# Nanobody mutations against a YcxB-like protein

The target was a YcxB-like protein domain-containing protein from a Bacteroidota bacterium.

Target sequence: MDNMKFISERVSVAETKDAISIVIAPDTEPLKQTLLSTWVVFWSAAGLIVLSQLFGDYDREQKTFMFVWLLFWAYFEYISVYAWLWKKYGLEKIAVKEGKFFYKRSLKGKGKTHVFAKPSQENIKIEEVDENSLTSSLNKSYWIVGGEIIFVNSFTNKLKLGIKLNNNEAALVLKLIKKHL

Starting nanobody, numbered sequentially along its chain: QVQLVESGGGVVQPGRSLRLSCAASGSIYLTIKDGWYRQAPGKQRELVASISFINGGINYADSVKGRFTISRDNSKNTMYLQMNSLKPEDTAVYYCYARLVEFDEKNKLDEYNYWGQGTQVTVSS

A model of the two together, with the target as the first chain:
Amino acid sequence: MDNMKFISERVSVAETKDAISIVIAPDTEPLKQTLLSTWVVFWSAAGLIVLSQLFGDYDREQKTFMFVWLLFWAYFEYISVYAWLWKKYGLEKIAVKEGKFFYKRSLKGKGKTHVFAKPSQENIKIEEVDENSLTSSLNKSYWIVGGEIIFVNSFTNKLKLGIKLNNNEAALVLKLIKKHL
Amino acid sequence: QVQLVESGGGVVQPGRSLRLSCAASGSIYLTIKDGWYRQAPGKQRELVASISFINGGINYADSVKGRFTISRDNSKNTMYLQMNSLKPEDTAVYYCYARLVEFDEKNKLDEYNYWGQGTQVTVSS
């Protein structure tokens, strides 16, 4: 039986007596998504321009600098493209059935499923992150895939989920997960 | 395994209304997208209306915009298509469609597309 319910615009829940399924959609905003797309285009163009200059008439030291810069460019290109794809095609999927916890961070339906057989109630929690930290501010930004707020610890694994959920959404999701463990 | 069952089709006169229902049954799942498609004789199946969770939007074909309304009753786990001001060109087999997150036998949270068997809607004098 599917008792589908929207907790928020981003969080949908289907609950039965014995199981629960939760889907969390990416946070999206039309203006910011347009800015992200524009940034990806310009950053890609900048890298291609620098790459083309490696064939130009420059000395060895200048070409070495260009190559090192291209390594950094490639890293940030990956981060930006992944964020763009996540905003368009990403889903966080959670299921709890028969005391087992399942989590999948999927992109167009593809991804790795994490299975935790018997997580204890104390090992699933909302962790407060230092709001004054530069790392925390960057992880919550629209431009990267981050800002997970719910943490699941097991003997062998630590799992982060709830990308950019607000505190109310995270509390409800956590309560529902614990109810079926 | 999830199954979609349509109901509410039939023969009606032009200008009248019908309400199609699509009920989902089976194992635990969560809907990502619901929709209605139709296929007239000799034509390709076309989208009529859809509700998407990811995009948060309802989408209608231009030919039915303003006349058809898609909705979902989560307490009954049923999707509806209210078809008002029916025209003879609306005559087709209407298919319920859903893209679901389902817990498969390998403990995976995969997405699957499901189709109903179809229900005939005939609009004639």

All structures and binding outcomes here were predicted by computer, and none was measured.

## Binder loops along the target's strands

Round 1 made the mutations Y29->N, N107->G and L109->V, and predicted binding deteriorated. In the baseline, initially the starting design, binder Y29 only grazed the target and N107 rested on target F102. Binder L109 packed among target K93, I94, F102, Y103 and K104, with backbone hydrogen bonds to both lysines. A shorter valine might have underfilled that site, but the variant could not be placed reliably, and no mutation could be singled out.

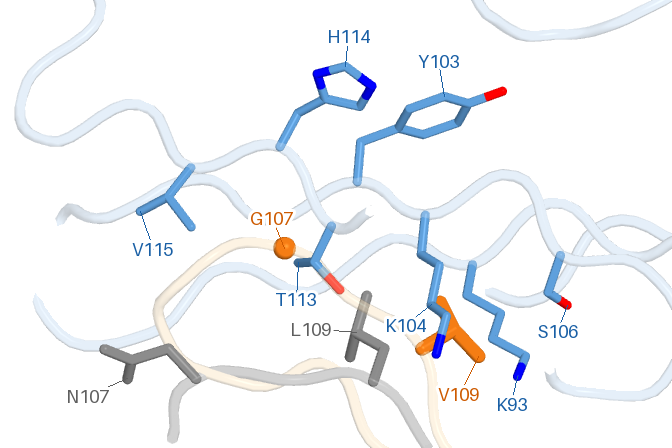
L109->V and N107->G overlaid on the earlier pose near target K93, Y103 and K104, with old side chains gray, new ones orange and target residues blue. Each close-up shows one of several predicted models, with close polar atoms joined by dashes; the text counts only contacts that most of the models share.

In round 2, predicted binding after I54->V and D110->V was far worse than the baseline's. Binder I54 had packed against target L91, and binder D110 had formed a salt bridge with target K104. Valine cannot pair with a charge, so losing that bridge was a plausible cause. However, the pose was again uncertain, and the shortening at position 54 could have contributed.

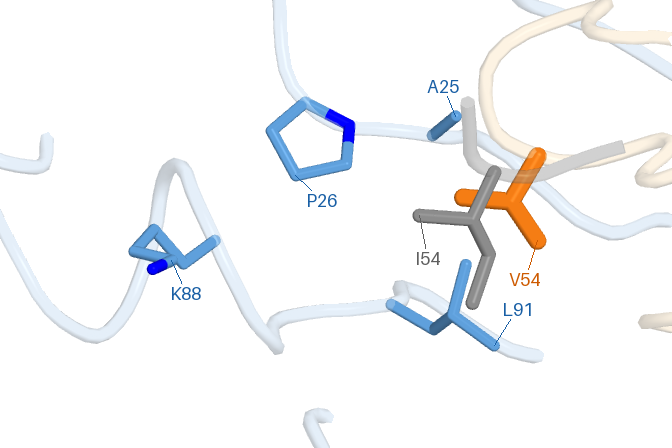
I54->V overlaid on the earlier pose near target A25, P26, K88 and L91.

In round 3, G26->N, I28->M and D110->E were together neutral for predicted binding. Binder N26 merely brushed target M1 and D2, while M28 added target S21 to the contacts with A19 and I20. Binder E110 preserved the bridge to target K104, suggesting that either acid could serve. Among backbone hydrogen bonds, binder K108 gained one to target T113 and binder L109 lost its bond to target K104. The starting design remained the baseline.

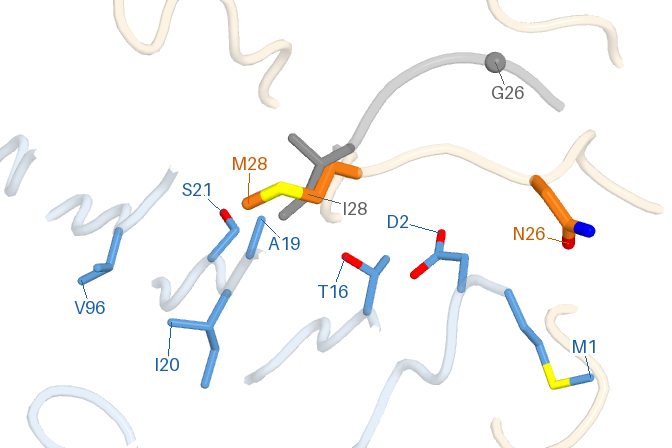
I28->M and G26->N with target M1, D2, A19, I20 and S21.

## CDR3 beside target F102

In round 4, the predicted effect of K108->P, judged against the baseline, was an improvement. The binder's lysine had scarcely reached target T113, whereas the proline packed against target F102. Proline offers a nonpolar ring and restricts the backbone, and either property might have helped beside an aromatic side chain.

The gain came despite several losses: binder N107 left target F102, binder L109 lost its hydrogen bond to target K104, and binder E111 stopped packing against target K93. Binder E105 also came near the similarly charged target E98. K108->P was carried forward.

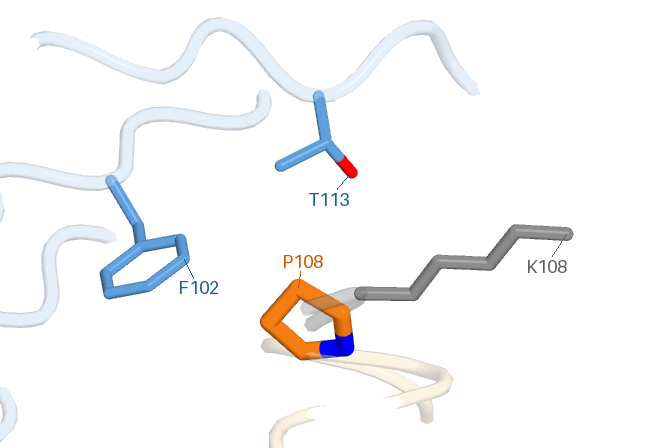
K108->P with target F102 and T113.

## CDR1 on the target's N-terminal strands

Round 5 introduced I28->L and L30->I, and the variant's affinity was estimated to be higher than the baseline's. Binder I28 had been lying against target A14 and T16; leucine spread across A14, E15, A19, I20 and S21. Binder I30 retained its predecessor's contacts with target M4, S12 to A14 and S21 to V23, and binder E111 resumed packing against target K93. Exchanging these isomers moved a branch point without changing size, which may have improved the fit. Both joined the baseline, their separate contributions unknown.

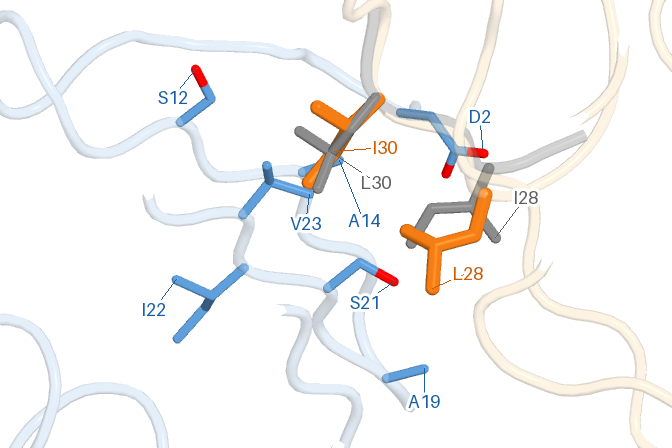
L30->I and I28->L with target S12, A14, A19, S21, I22 and V23.

## CDR2 around target L91

After I54->F, N55->Y and E105->K in round 6, modelled binding weakened. Binder F54 reached beyond target L91 to M4, F6, S12, V23 and A25. Binder N55 had barely met target T28, whereas Y55 packed against target K88, Y89 and L91 and hydrogen-bonded to the Y89 backbone. Binder K105 removed the like-charge pairing with target E98 but only grazed target K97.

Elsewhere, binder F103 and N77 gained contacts, while binder L28 lost target I20 and S21, and binder V101 lost target V23. Those losses may have outweighed the gains, and the variant was set aside.

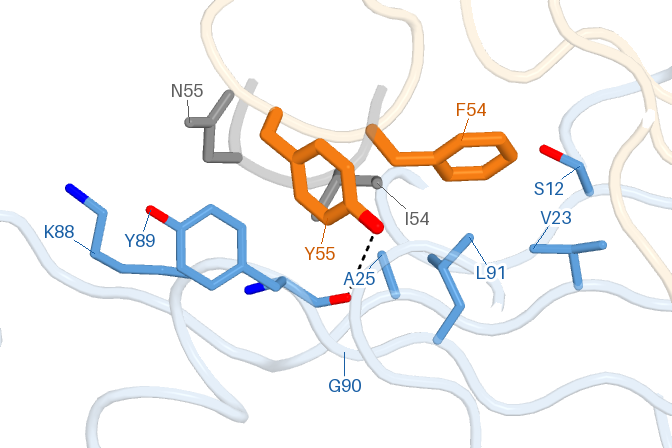
I54->F and N55->Y with target S12, V23, A25, K88, Y89 and L91.

Round 7 made I54->F alone, and predicted binding was on par with the baseline's. The ring kept target L91 and added F6, S12, V23 and A25. The site evidently had room for an aromatic residue, but broader contact brought no computed advantage, so isoleucine stayed.

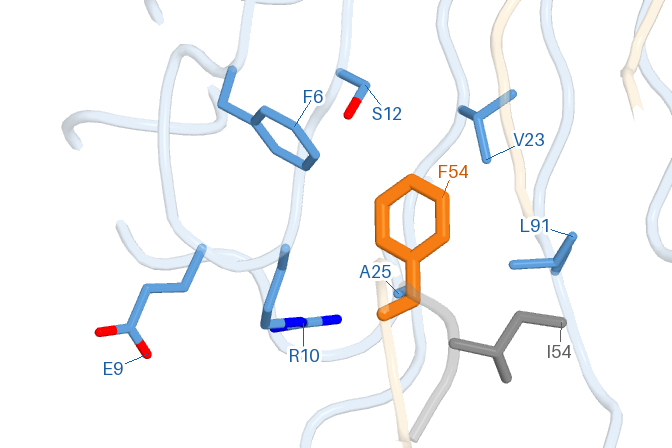
I54->F with target F6, S12, V23, A25 and L91.

In round 8, the combination of I54->F, N55->Y and V101->I was predicted to be neutral. Binder F54 covered target S12, V23, A25 and L91, and binder Y55 repeated its packing and hydrogen bond around target Y89. Binder I101 kept target K93 but lost V23. Comparison with round 6 cast suspicion on E105->K, although the variants also differed at position 101. The baseline was unchanged.

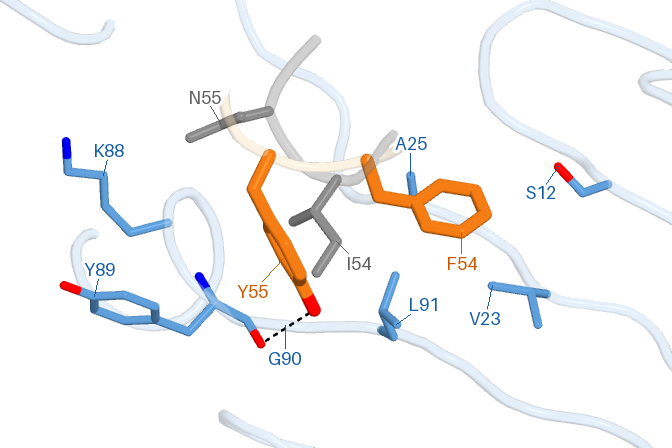
I54->F and N55->Y with target V23, A25, K88, Y89, G90 and L91.

## The loops around target V23 and K93

In round 9, L28->K and E111->W had a neutral effect on computed binding. Binder K28 gave up the leucine's packing. Binder W111 exchanged the salt bridge to target K93 and contact with G109 for packing against V23, L91 and K93. The pose shifted: binder I30 left target S12, V13 and S21 for D2 and N3, and binder T31 formed a backbone hydrogen bond with target D2. The new contacts may have offset the lost ones, but neither mutation was kept.

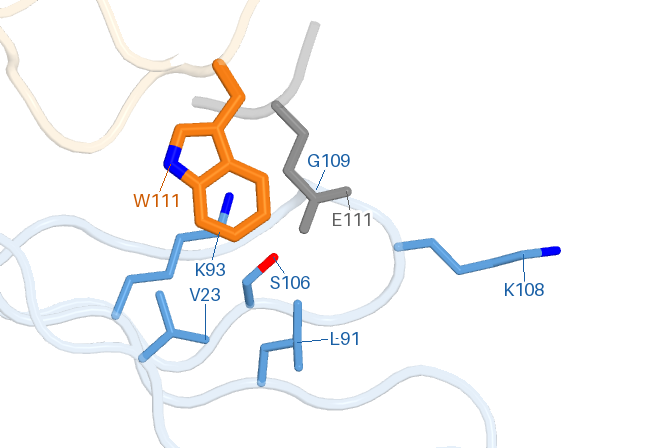
E111->W with target V23, L91, K93 and G109.

The round 10 variant, carrying T31->V, F53->N and N55->Y, had a higher estimated affinity than the baseline. Binder V31 packed against target M4 as threonine had, while N53 largely surrendered the contact with target F6. Binder Y55 settled against target P26, Y89 and L91, hydrogen-bonding to the backbone of Y89 and G90. Binder I54 moved from target L91 to V23.

Tyrosine combines a broad ring with a hydroxyl, which suited this mixture of nonpolar surface and accessible backbone. Yet it had brought no net gain in rounds 6 and 8, so any benefit probably depended on the accompanying residues. All three mutations were carried forward.

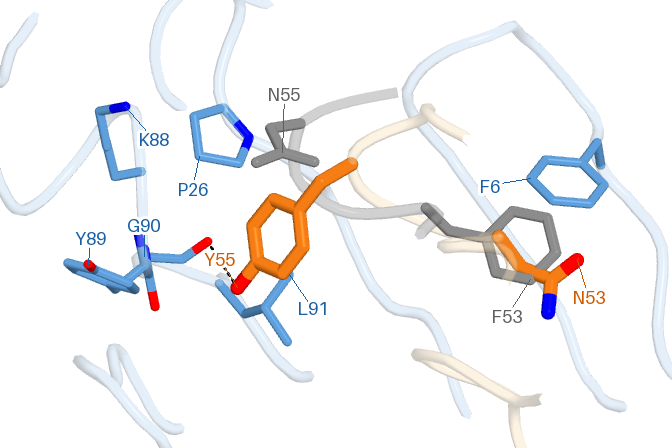
N55->Y and F53->N with target F6, P26, Y89, G90 and L91.

After V101->I and N113->D in round 11, predicted binding remained comparable. Binder I101 touched the same target residues as valine, V23 and K93, and binder position 113 made no lasting contact in either form. Neither the extra carbon nor the new charge found a new partner, and the baseline stood.

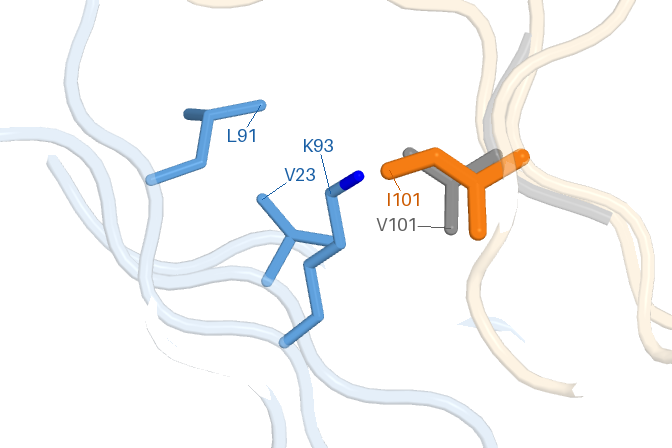
V101->I with target V23, L91 and K93.

## CDR1, CDR2 and the interface edges

In round 12, modelled binding with Y29->F and I54->F was level with the baseline's. Binder position 29 only skimmed target M4 and A14, with or without its hydroxyl. Binder F54 added target F6, S12 and L91 to V23 and A25, and binder Y55 gained target K88 and G90. As in round 7, wider packing did not improve the prediction, and the mutations were dropped.

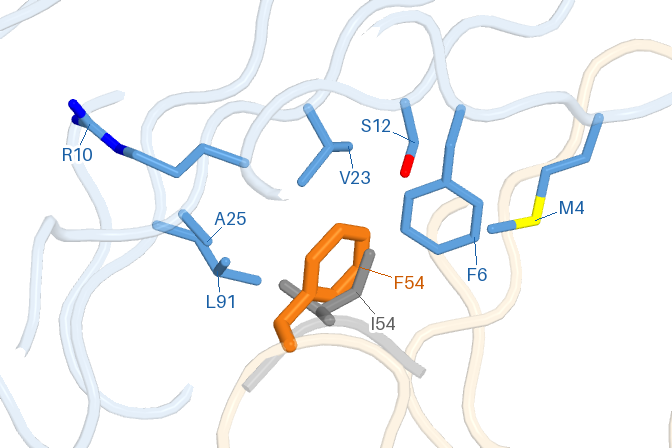
I54->F with target F6, S12, V23, A25 and L91.

In round 13, L28->A and Y55->R were predicted to be detrimental to binding. Binder A28 barely reached target A14 and T16 and lost A19, I20 and S21. Binder R55 still packed against target Y89 and L91 and hydrogen-bonded to the backbone from K88 to G90, but traded packing on P26 for K88. Reduced nonpolar packing at either position could have explained the decline, although round 9 had tolerated losing L28 in a shifted pose. The baseline was retained.

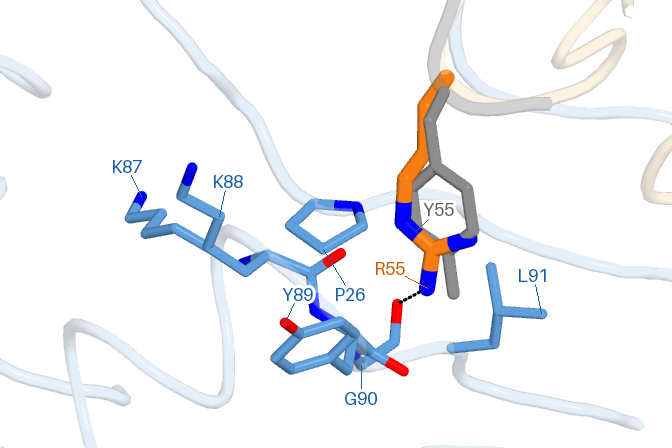
Y55->R with target P26, K88, Y89, G90 and L91.

In round 14, the predicted effect of I30->V, Y55->T and E105->P was a reduction in binding. Binder V30 held target A14, S21 and V23 but lost M4, S12, V13 and I22. Binder T55 and P105 made no stable contact, and binder I54 returned from target V23 to L91. The smaller side chains at 30 and 55 probably cost more than relieving the repulsion from target E98 could repay. None was adopted.

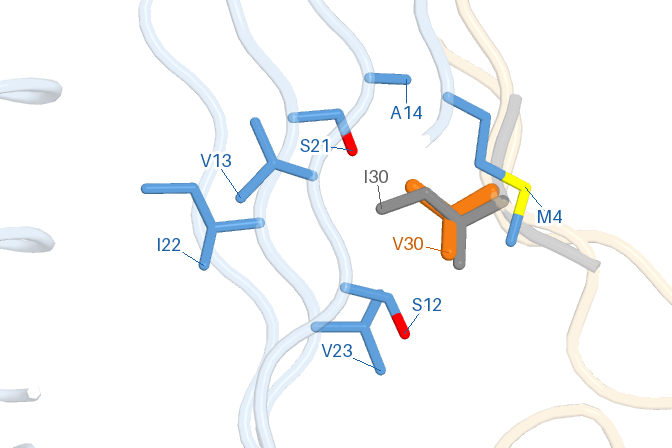
I30->V with target M4, S12, V13, A14, S21, I22 and V23.

With Y29->F and R99->K in round 15, estimated affinity was close to the baseline's. Binder F29 again skimmed target M4 and A14, while binder K99 lost the arginine's faint contact with target K108 and G109. Binder L28 gained target E15, and binder N53 gained target F6. Both mutated positions appeared peripheral, and the baseline stayed.

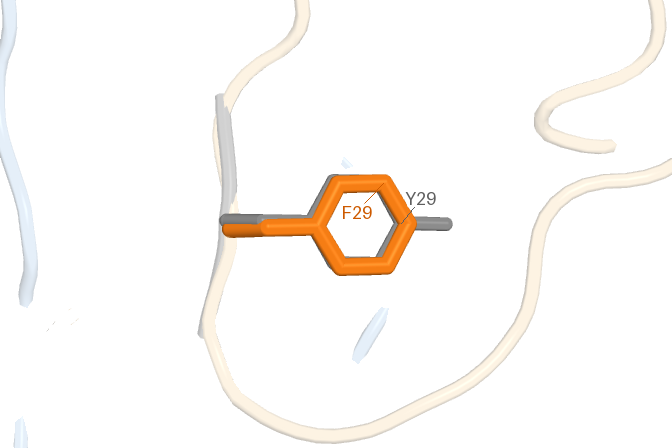
Y29->F, with no target residue close enough to be drawn.

## The interface as a whole

The best design came from round 10 and carried I28->L, L30->I, T31->V, F53->N, N55->Y and K108->P. Its predicted binding was far better than the starting design's, and its interface was modelled with confidence.

Final sequence: QVQLVESGGGVVQPGRSLRLSCAASGSLYIVIKDGWYRQAPGKQRELVASISNIYGGINYADSVKGRFTISRDNSKNTMYLQMNSLKPEDTAVYYCYARLVEFDEKNPLDEYNYWGQGTQVTVSS

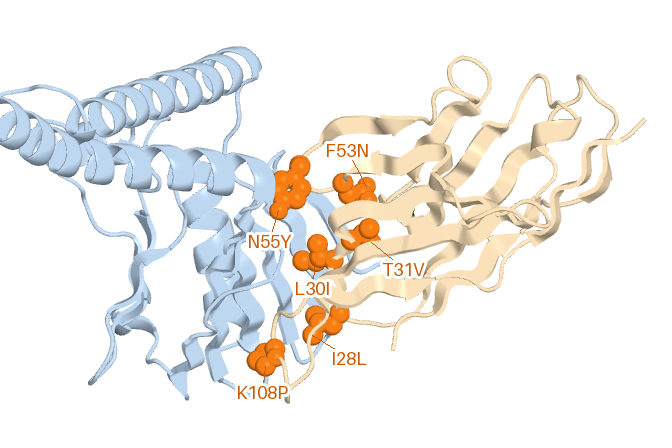
The final complex, with the target pale blue, the binder pale orange and side chains that differ from the start as orange spheres.

In CDR1, the predictions favored leucine at 28 and isoleucine at 30, covering the target's strands around A14 and S21, with V31 against target M4 and I32 against target L91. In CDR2, they favored tyrosine at 55, in combination with V31 and N53, to pack beside target P26 and bond to the backbone of Y89 and G90. Isoleucine sufficed at 54.

In CDR3, the predictions favored proline at 108 against target F102, the only gain traced to a single mutation. The best design also kept V101 and F103 packed on the strands, L109 between target K93 and K104, and acids at 110 and 111 paired with those lysines. The bridge from 111 was dispensable in one shifted pose.

The predictions argued against shortening binder residues 28, 30, 54, 55 or 109, removing the acid at 110, or placing lysine at 105, though each warning came from combined mutations. Extra bulk at 54 or 101 and conservative changes at 29 and 99 offered no predicted advantage.